# Reading an antibody interface with a Sphingomonas rhodanese-like protein

The target is a rhodanese-like domain-containing protein from Sphingomonas sp.: MPKPLLSLTPEAVEARLRQGHALLIDIREDDEFARRHIAGSVSCPLSRFSAAALPERPGIDVVFLCRSGMRTATNAARLAEPVAGQGYVLEGGLD

The starting binder is an antibody Fv: VH: QVQLVESGGGSVQPGRSLRLSCEASGFTFSSSLMHWVRQPPGKGLEWVSSILGDNDNIAYADSVKGRFTISRDNARNSLYLQMNSLRLEDTAFYYCAKSGTRGGVIYQIPQYWGQGTLVTVSS VL: QSVLTQPPSASGTPGQRVTISCSGSSSNIGYNGAYWYQQLPGTAPKLLIYRNNKRPSGVPDRFSGSRSGTSASLAISGLRSEDEADYYCAARDDSSDLGIVFGTGTKVTVL

Numbering is sequential along each chain. All structures and outcomes here come from computation, with no experimental measurement.

The site includes target strand residues L6, S7, L8, Y88 and V89, flanked by loops and by helices bearing A12, R16 and A73. The antibody's CDR-H3 loop lies along target L5 to S7, while its light chain reaches target T9 to R16 and E91. Each variant is compared with the reference, the best design so far.

## 1. Heavy-chain V105I + light-chain R51Y

Heavy-chain V105 packs against target S7, A73 and V89. Light-chain R51, in CDR-L2, touches target T9 and forms a salt bridge with E91. What do isoleucine and tyrosine do here?

They bring a large predicted loss, with no reliable docking. Tyrosine cannot keep the salt bridge and isoleucine may crowd its neighbors, so either could be responsible.

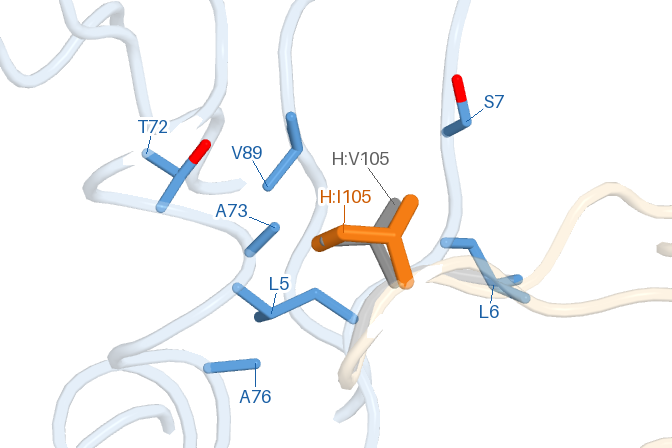
Heavy-chain V105I near target S7, A73 and V89, with the old side chain gray, the new one orange and target residues blue. These views use one predicted model apiece and draw its polar contacts as dashes; the text counts only contacts that most of the models share.

## 2. Heavy-chain R102Y + light-chain Y31F

Heavy-chain R102 hydrogen-bonds to the backbone of target S68 and rests on A73. In CDR-L1, light-chain Y31 bonds through its backbone to target T9 and covers E11, A12 and A15. How does this aromatic pair fare?

It scores far below the reference, and its placement is uncertain. Phenylalanine only removes a hydroxyl, so suspicion falls more on losing arginine's long, hydrogen-bonding side chain.

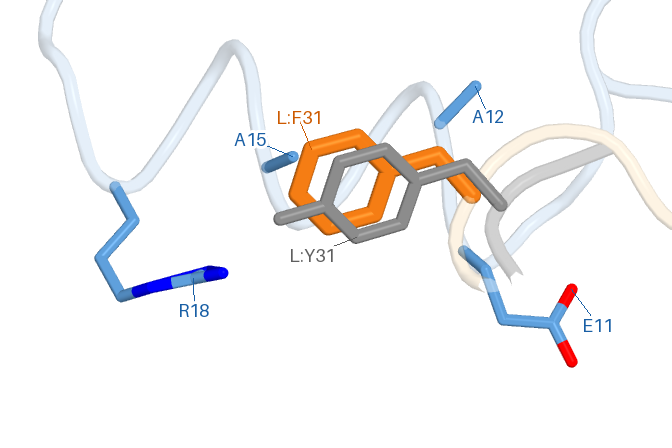
Light-chain Y31F beside target E11, A12 and A15.

## 3. Heavy-chain R102N + V105I

Can asparagine take over arginine's bond to target S68, while isoleucine replaces valine against target S7, A73 and V89?

By the model, this variant is much less likely to bind, and no convincing complex emerges. Asparagine can donate hydrogen bonds but may be too short, and isoleucine remains a suspect too.

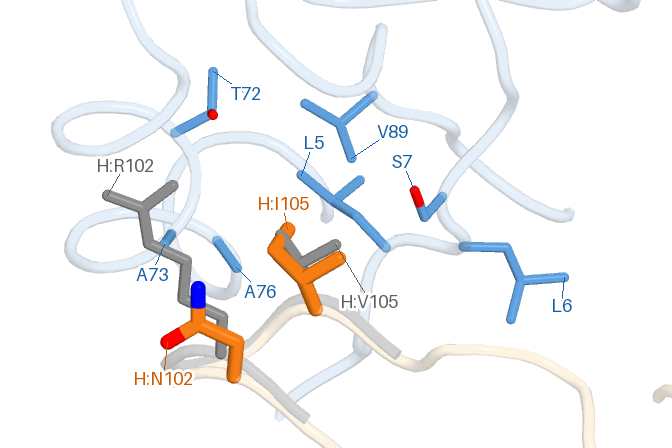
Heavy-chain V105I, paired with R102N, near target S7, A73 and V89.

## 4. Heavy-chain R102G + V105F

Both original side chains touch target A73. What if one disappears and the other becomes a ring?

Predicted affinity is far lower, without a dependable binding arrangement. Glycine gives up the side-chain bond to target S68, and phenylalanine may not fit valine's space.

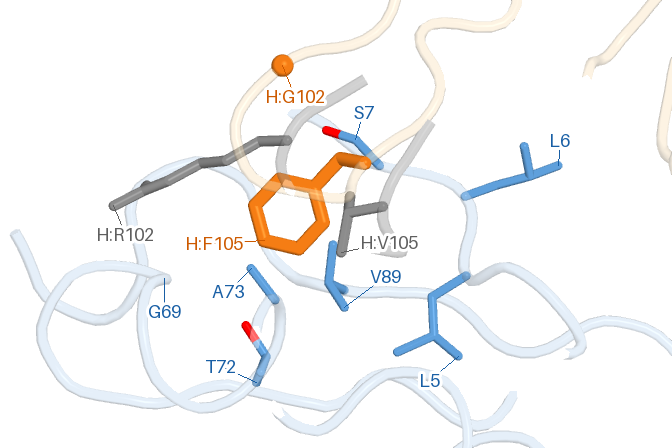
Heavy-chain V105F + R102G near target G69, A73 and V89.

## 5. Heavy-chain Y107W + light-chain L98V

Heavy-chain Y107 lies against target S7 and E91, while light-chain L98, in CDR-L3, only grazes target L6. What follows from enlarging the first and shortening the second?

The pair is predicted to destabilize the complex severely, leaving its geometry unresolved. Since the leucine makes so little contact, tryptophan's bulk is the likelier cause.

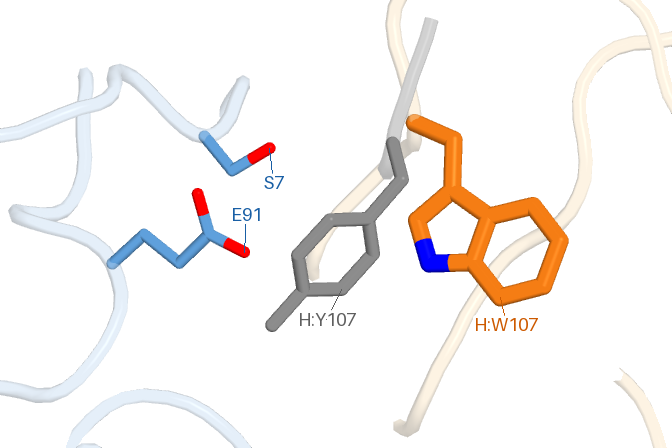
Heavy-chain Y107W beside target S7 and E91.

## 6. Heavy-chain L52R + R102F

Heavy-chain L52, in CDR-H2, packs on target L6, and heavy-chain R102 holds target S68 and A73. What happens when charge and hydrophobicity trade places?

The result is a large predicted loss and no trustworthy placement. Charge probably suits a leucine neighbor poorly, and phenylalanine's ring cannot donate the bond to target S68.

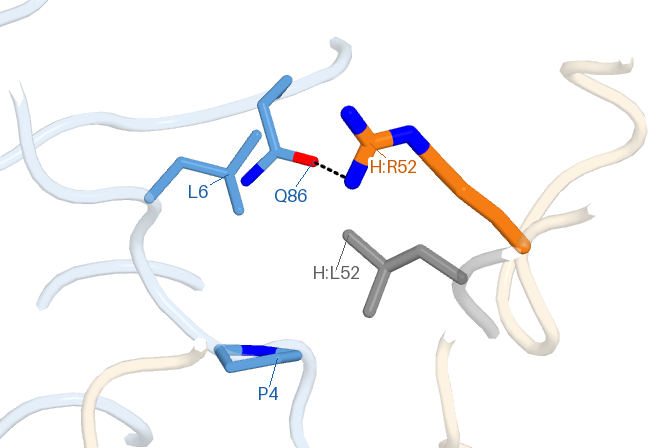
Heavy-chain L52R near target P4, L6 and Q86.

## 7. Heavy-chain I106V + light-chain I100V

Heavy-chain I106 pairs its backbone with target L5 and S7 and packs on P4 and L6. Light-chain I100 has no lasting target contact. What does trimming a carbon from each do?

The variant scores above the reference and replaces it. Heavy-chain V106 keeps the backbone bonds and target L6 but releases P4, while heavy-chain N57 gains a hydrogen bond to target Q86. Light-chain V100 stays off the interface. Valine favors extended backbones too and may let the loop settle differently, though neither swap is tested alone.

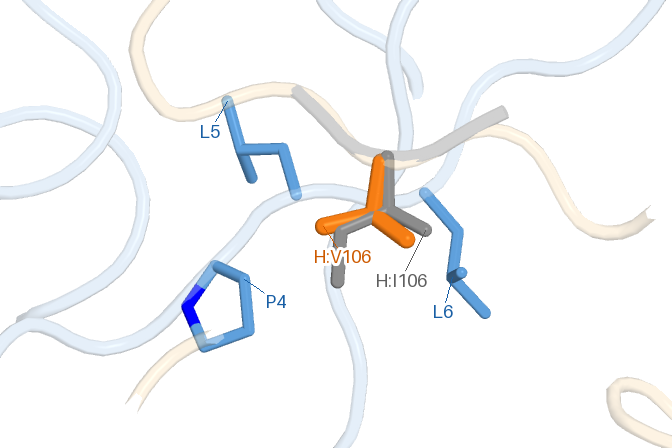
Heavy-chain I106V against target P4, L5 and L6.

## 8. Heavy-chain D54E + G103A

Heavy-chain D54 now only brushes target M1, and heavy-chain G103 hardly reaches target A73. What does an extra carbon on each change?

Predicted affinity is lower. Heavy-chain A103 does pack on target A73, but neighboring R102 loses both that contact and its bond to target S68. Heavy-chain E54 finds no steady partner. The new methyl may displace the arginine, trading a useful interaction for a lesser one.

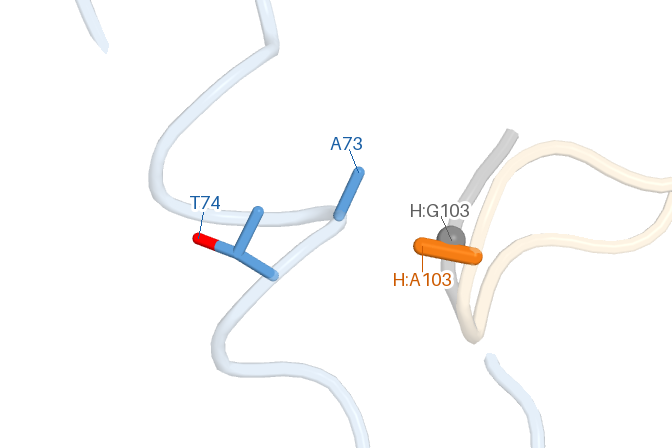
Heavy-chain G103A beside target A73 and T74.

## 9. Heavy-chain R102T + V106G

Heavy-chain R102 reaches target S68 and A73, while heavy-chain V106 bonds to the backbone of target L5 and S7 and touches L6. Will smaller residues serve?

This variant scores far below the reference, with no credible docking. Threonine probably lacks the reach, and glycine removes packing and may loosen the paired backbone.

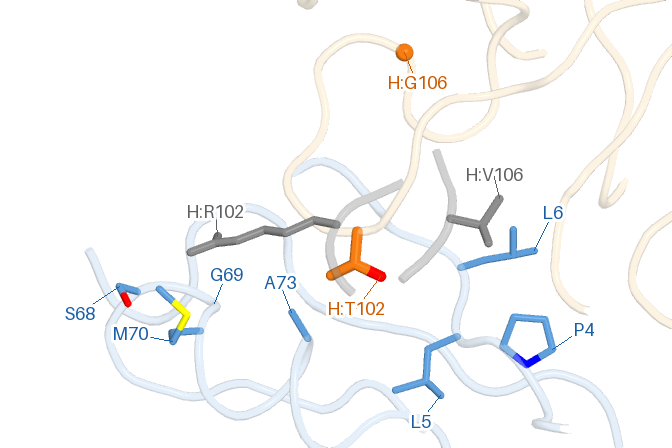
Heavy-chain R102T + V106G, laid onto the earlier design's pose, near target L6, S68 and A73.

## 10. Heavy-chain G104A + light-chain R92E

Heavy-chain G104 makes backbone hydrogen bonds with target L5 and A73. Light-chain R92 sits near the like charge of target R16. How do an added methyl and a charge reversal play out?

The model predicts a large loss. Heavy-chain A104 keeps the bond to target L5 but loses the one to A73, suggesting that only glycine fits this close approach. Light-chain E92 removes the like-charge pairing yet makes no steady contact, and its own effect is unknown.

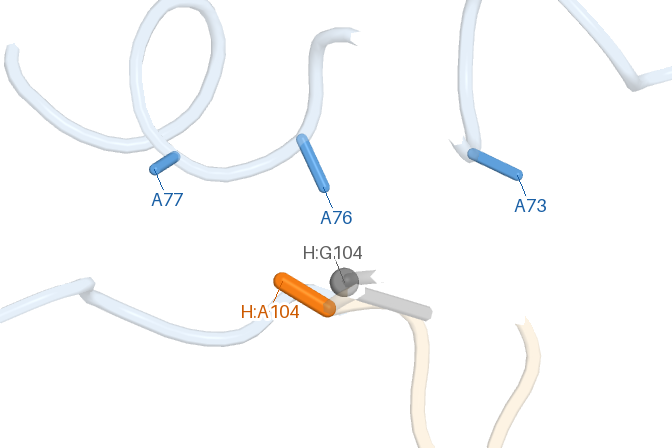
Heavy-chain G104A near target A73, A76 and A77.

## 11. Heavy-chain L52S + R102Y

Heavy-chain L52 now rests on target P4, and heavy-chain R102 still engages target S68 and A73. Can hydroxyl-bearing side chains stand in?

By the model, binding becomes far less likely, and the antibody cannot be placed with confidence. Serine offers little hydrophobic surface, but the recurring loss of arginine could be explanation enough.

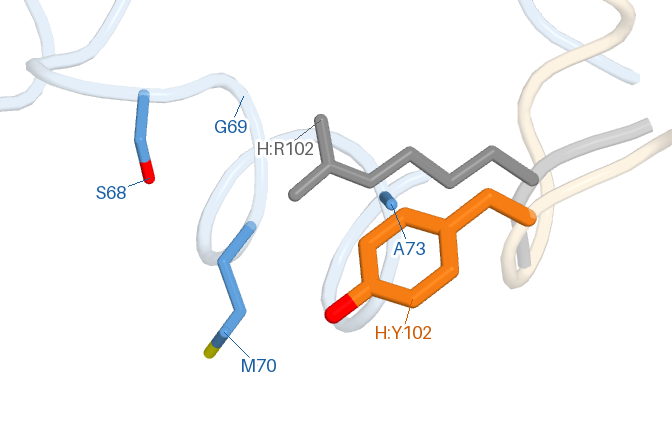
Heavy-chain R102Y near target S68, M70 and A73.

## 12. Heavy-chain T101S + light-chain Y31E

Heavy-chain T101 has no steady target partner. Light-chain Y31 bonds through its backbone to target T9 and A12 and packs on A15. What comes of serine and glutamate?

The pair is predicted to stabilize the complex and becomes the reference. Light-chain E31 keeps the backbone bonds but loses the packing, and heavy-chain S101 remains out of contact. The ring appears dispensable, though these contacts do not explain the gain.

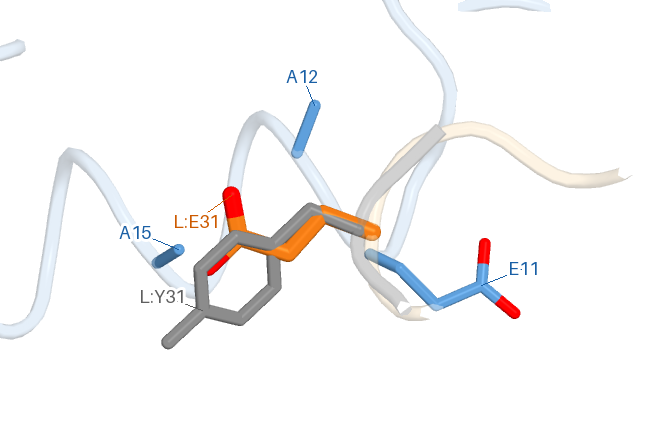
Light-chain Y31E beside target E11, A12 and A15.

## 13. Heavy-chain V105F + light-chain D97E

Heavy-chain V105 sits among target S7, A73 and V89. Light-chain D97 forms a salt bridge with target R16, hydrogen-bonds to Y88, and packs on L6 and Y88. Is there room to enlarge both?

Predicted affinity falls sharply, and no reliable complex is found. Phenylalanine may again be too bulky, while glutamate keeps the charge but could overshoot aspartate's partners.

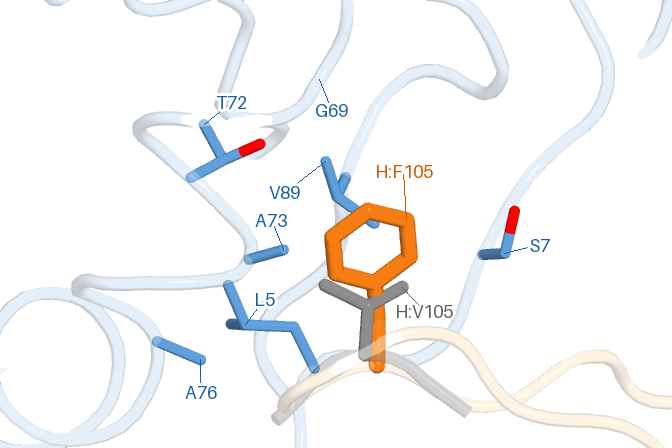
Heavy-chain V105F among target S7, A73 and V89.

## 14. Heavy-chain S31Q + N57D

Heavy-chain S31, in CDR-H1, skims target P2 and P4, and heavy-chain N57 hydrogen-bonds to target Q86. What do a longer side chain and a new charge bring?

The variant scores about level with the reference, which stays. Heavy-chain Q31 packs on target P4, and heavy-chain D57 trades target Q86 for a salt bridge with K3. Heavy-chain L52 and V106 also pick up target L6 and P4, respectively. The new contacts may merely offset the lost bond.

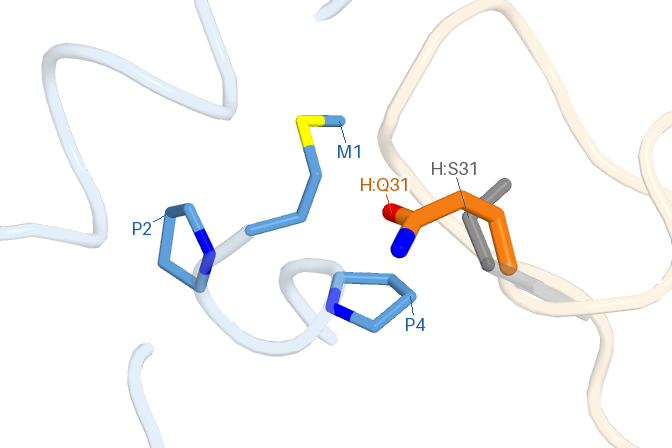
Heavy-chain S31Q near target M1, P2 and P4.

## 15. Heavy-chain S31I + light-chain G30A

Heavy-chain S31 only skims target P2 and P4, and light-chain G30 just reaches target E11. What does nonpolar bulk do at these edges?

There is a predicted gain, and this variant becomes the reference. Heavy-chain I31 packs on target P4, while light-chain A30 still only grazes target E11. Isoleucine plausibly suits proline's nonpolar ring, but alanine could also help by stiffening its loop.

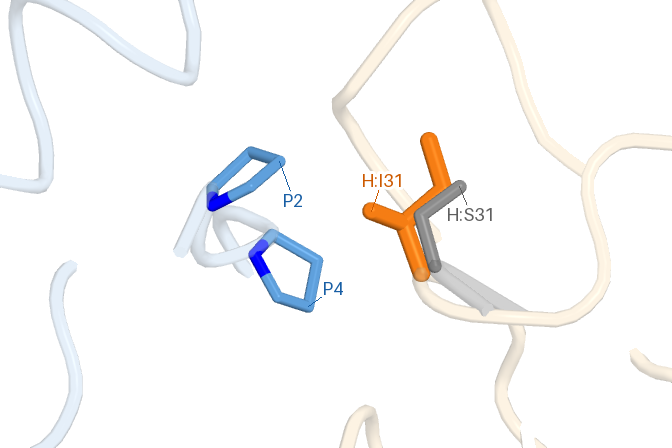
Heavy-chain S31I beside target P2 and P4.

## What this target wants

The best design carries heavy-chain S31I + T101S + I106V and light-chain G30A + Y31E + I100V. It scores far above the start, with a confidently predicted interface.

Its sequence is: VH: QVQLVESGGGSVQPGRSLRLSCEASGFTFSISLMHWVRQPPGKGLEWVSSILGDNDNIAYADSVKGRFTISRDNARNSLYLQMNSLRLEDTAFYYCAKSGSRGGVVYQIPQYWGQGTLVTVSS VL: QSVLTQPPSASGTPGQRVTISCSGSSSNIAENGAYWYQQLPGTAPKLLIYRNNKRPSGVPDRFSGSRSGTSASLAISGLRSEDEADYYCAARDDSSDLGVVFGTGTKVTVL

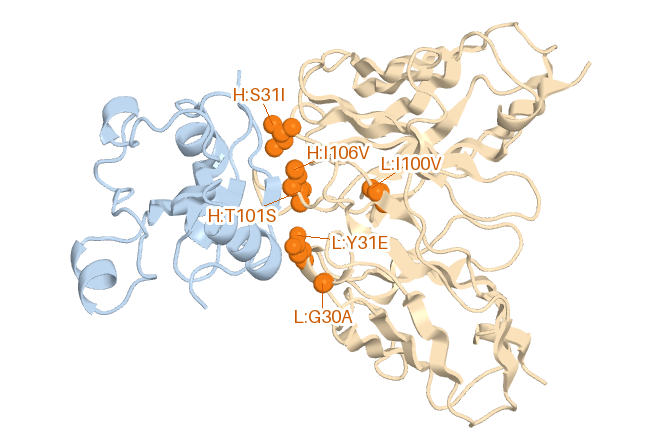
The whole final complex, with the target pale blue, the binder pale orange and side chains that differ from the start as orange spheres.

The predictions favor a CDR-H3 that pairs its backbone with target L5 and S7. In the heavy chain, that means glycine at 103 and 104, compact valines at 105 and 106, and Y107 against target S7 and E91. Heavy-chain R102 supplies reach to the backbone of target S68 and packing on M70 and A73. Every variant replacing it scores far lower, although each carries a second swap.

Around this core, the predictions favor nonpolar heavy-chain I31 and L52 on target P4, with hydrogen bonds from heavy-chain N57 to target Q86 and Q108 to target S7. Light-chain R51 and D97 complement the charges of target E91 and R16, while light-chain position 31 contributes mainly backbone bonds and needs no ring.

They argue against adding bulk at heavy-chain positions 103 to 105 or 107, stripping the side chain from 106, or disturbing those salt bridges. An added contact is no guarantee of higher predicted affinity, especially when it costs an existing hydrogen bond.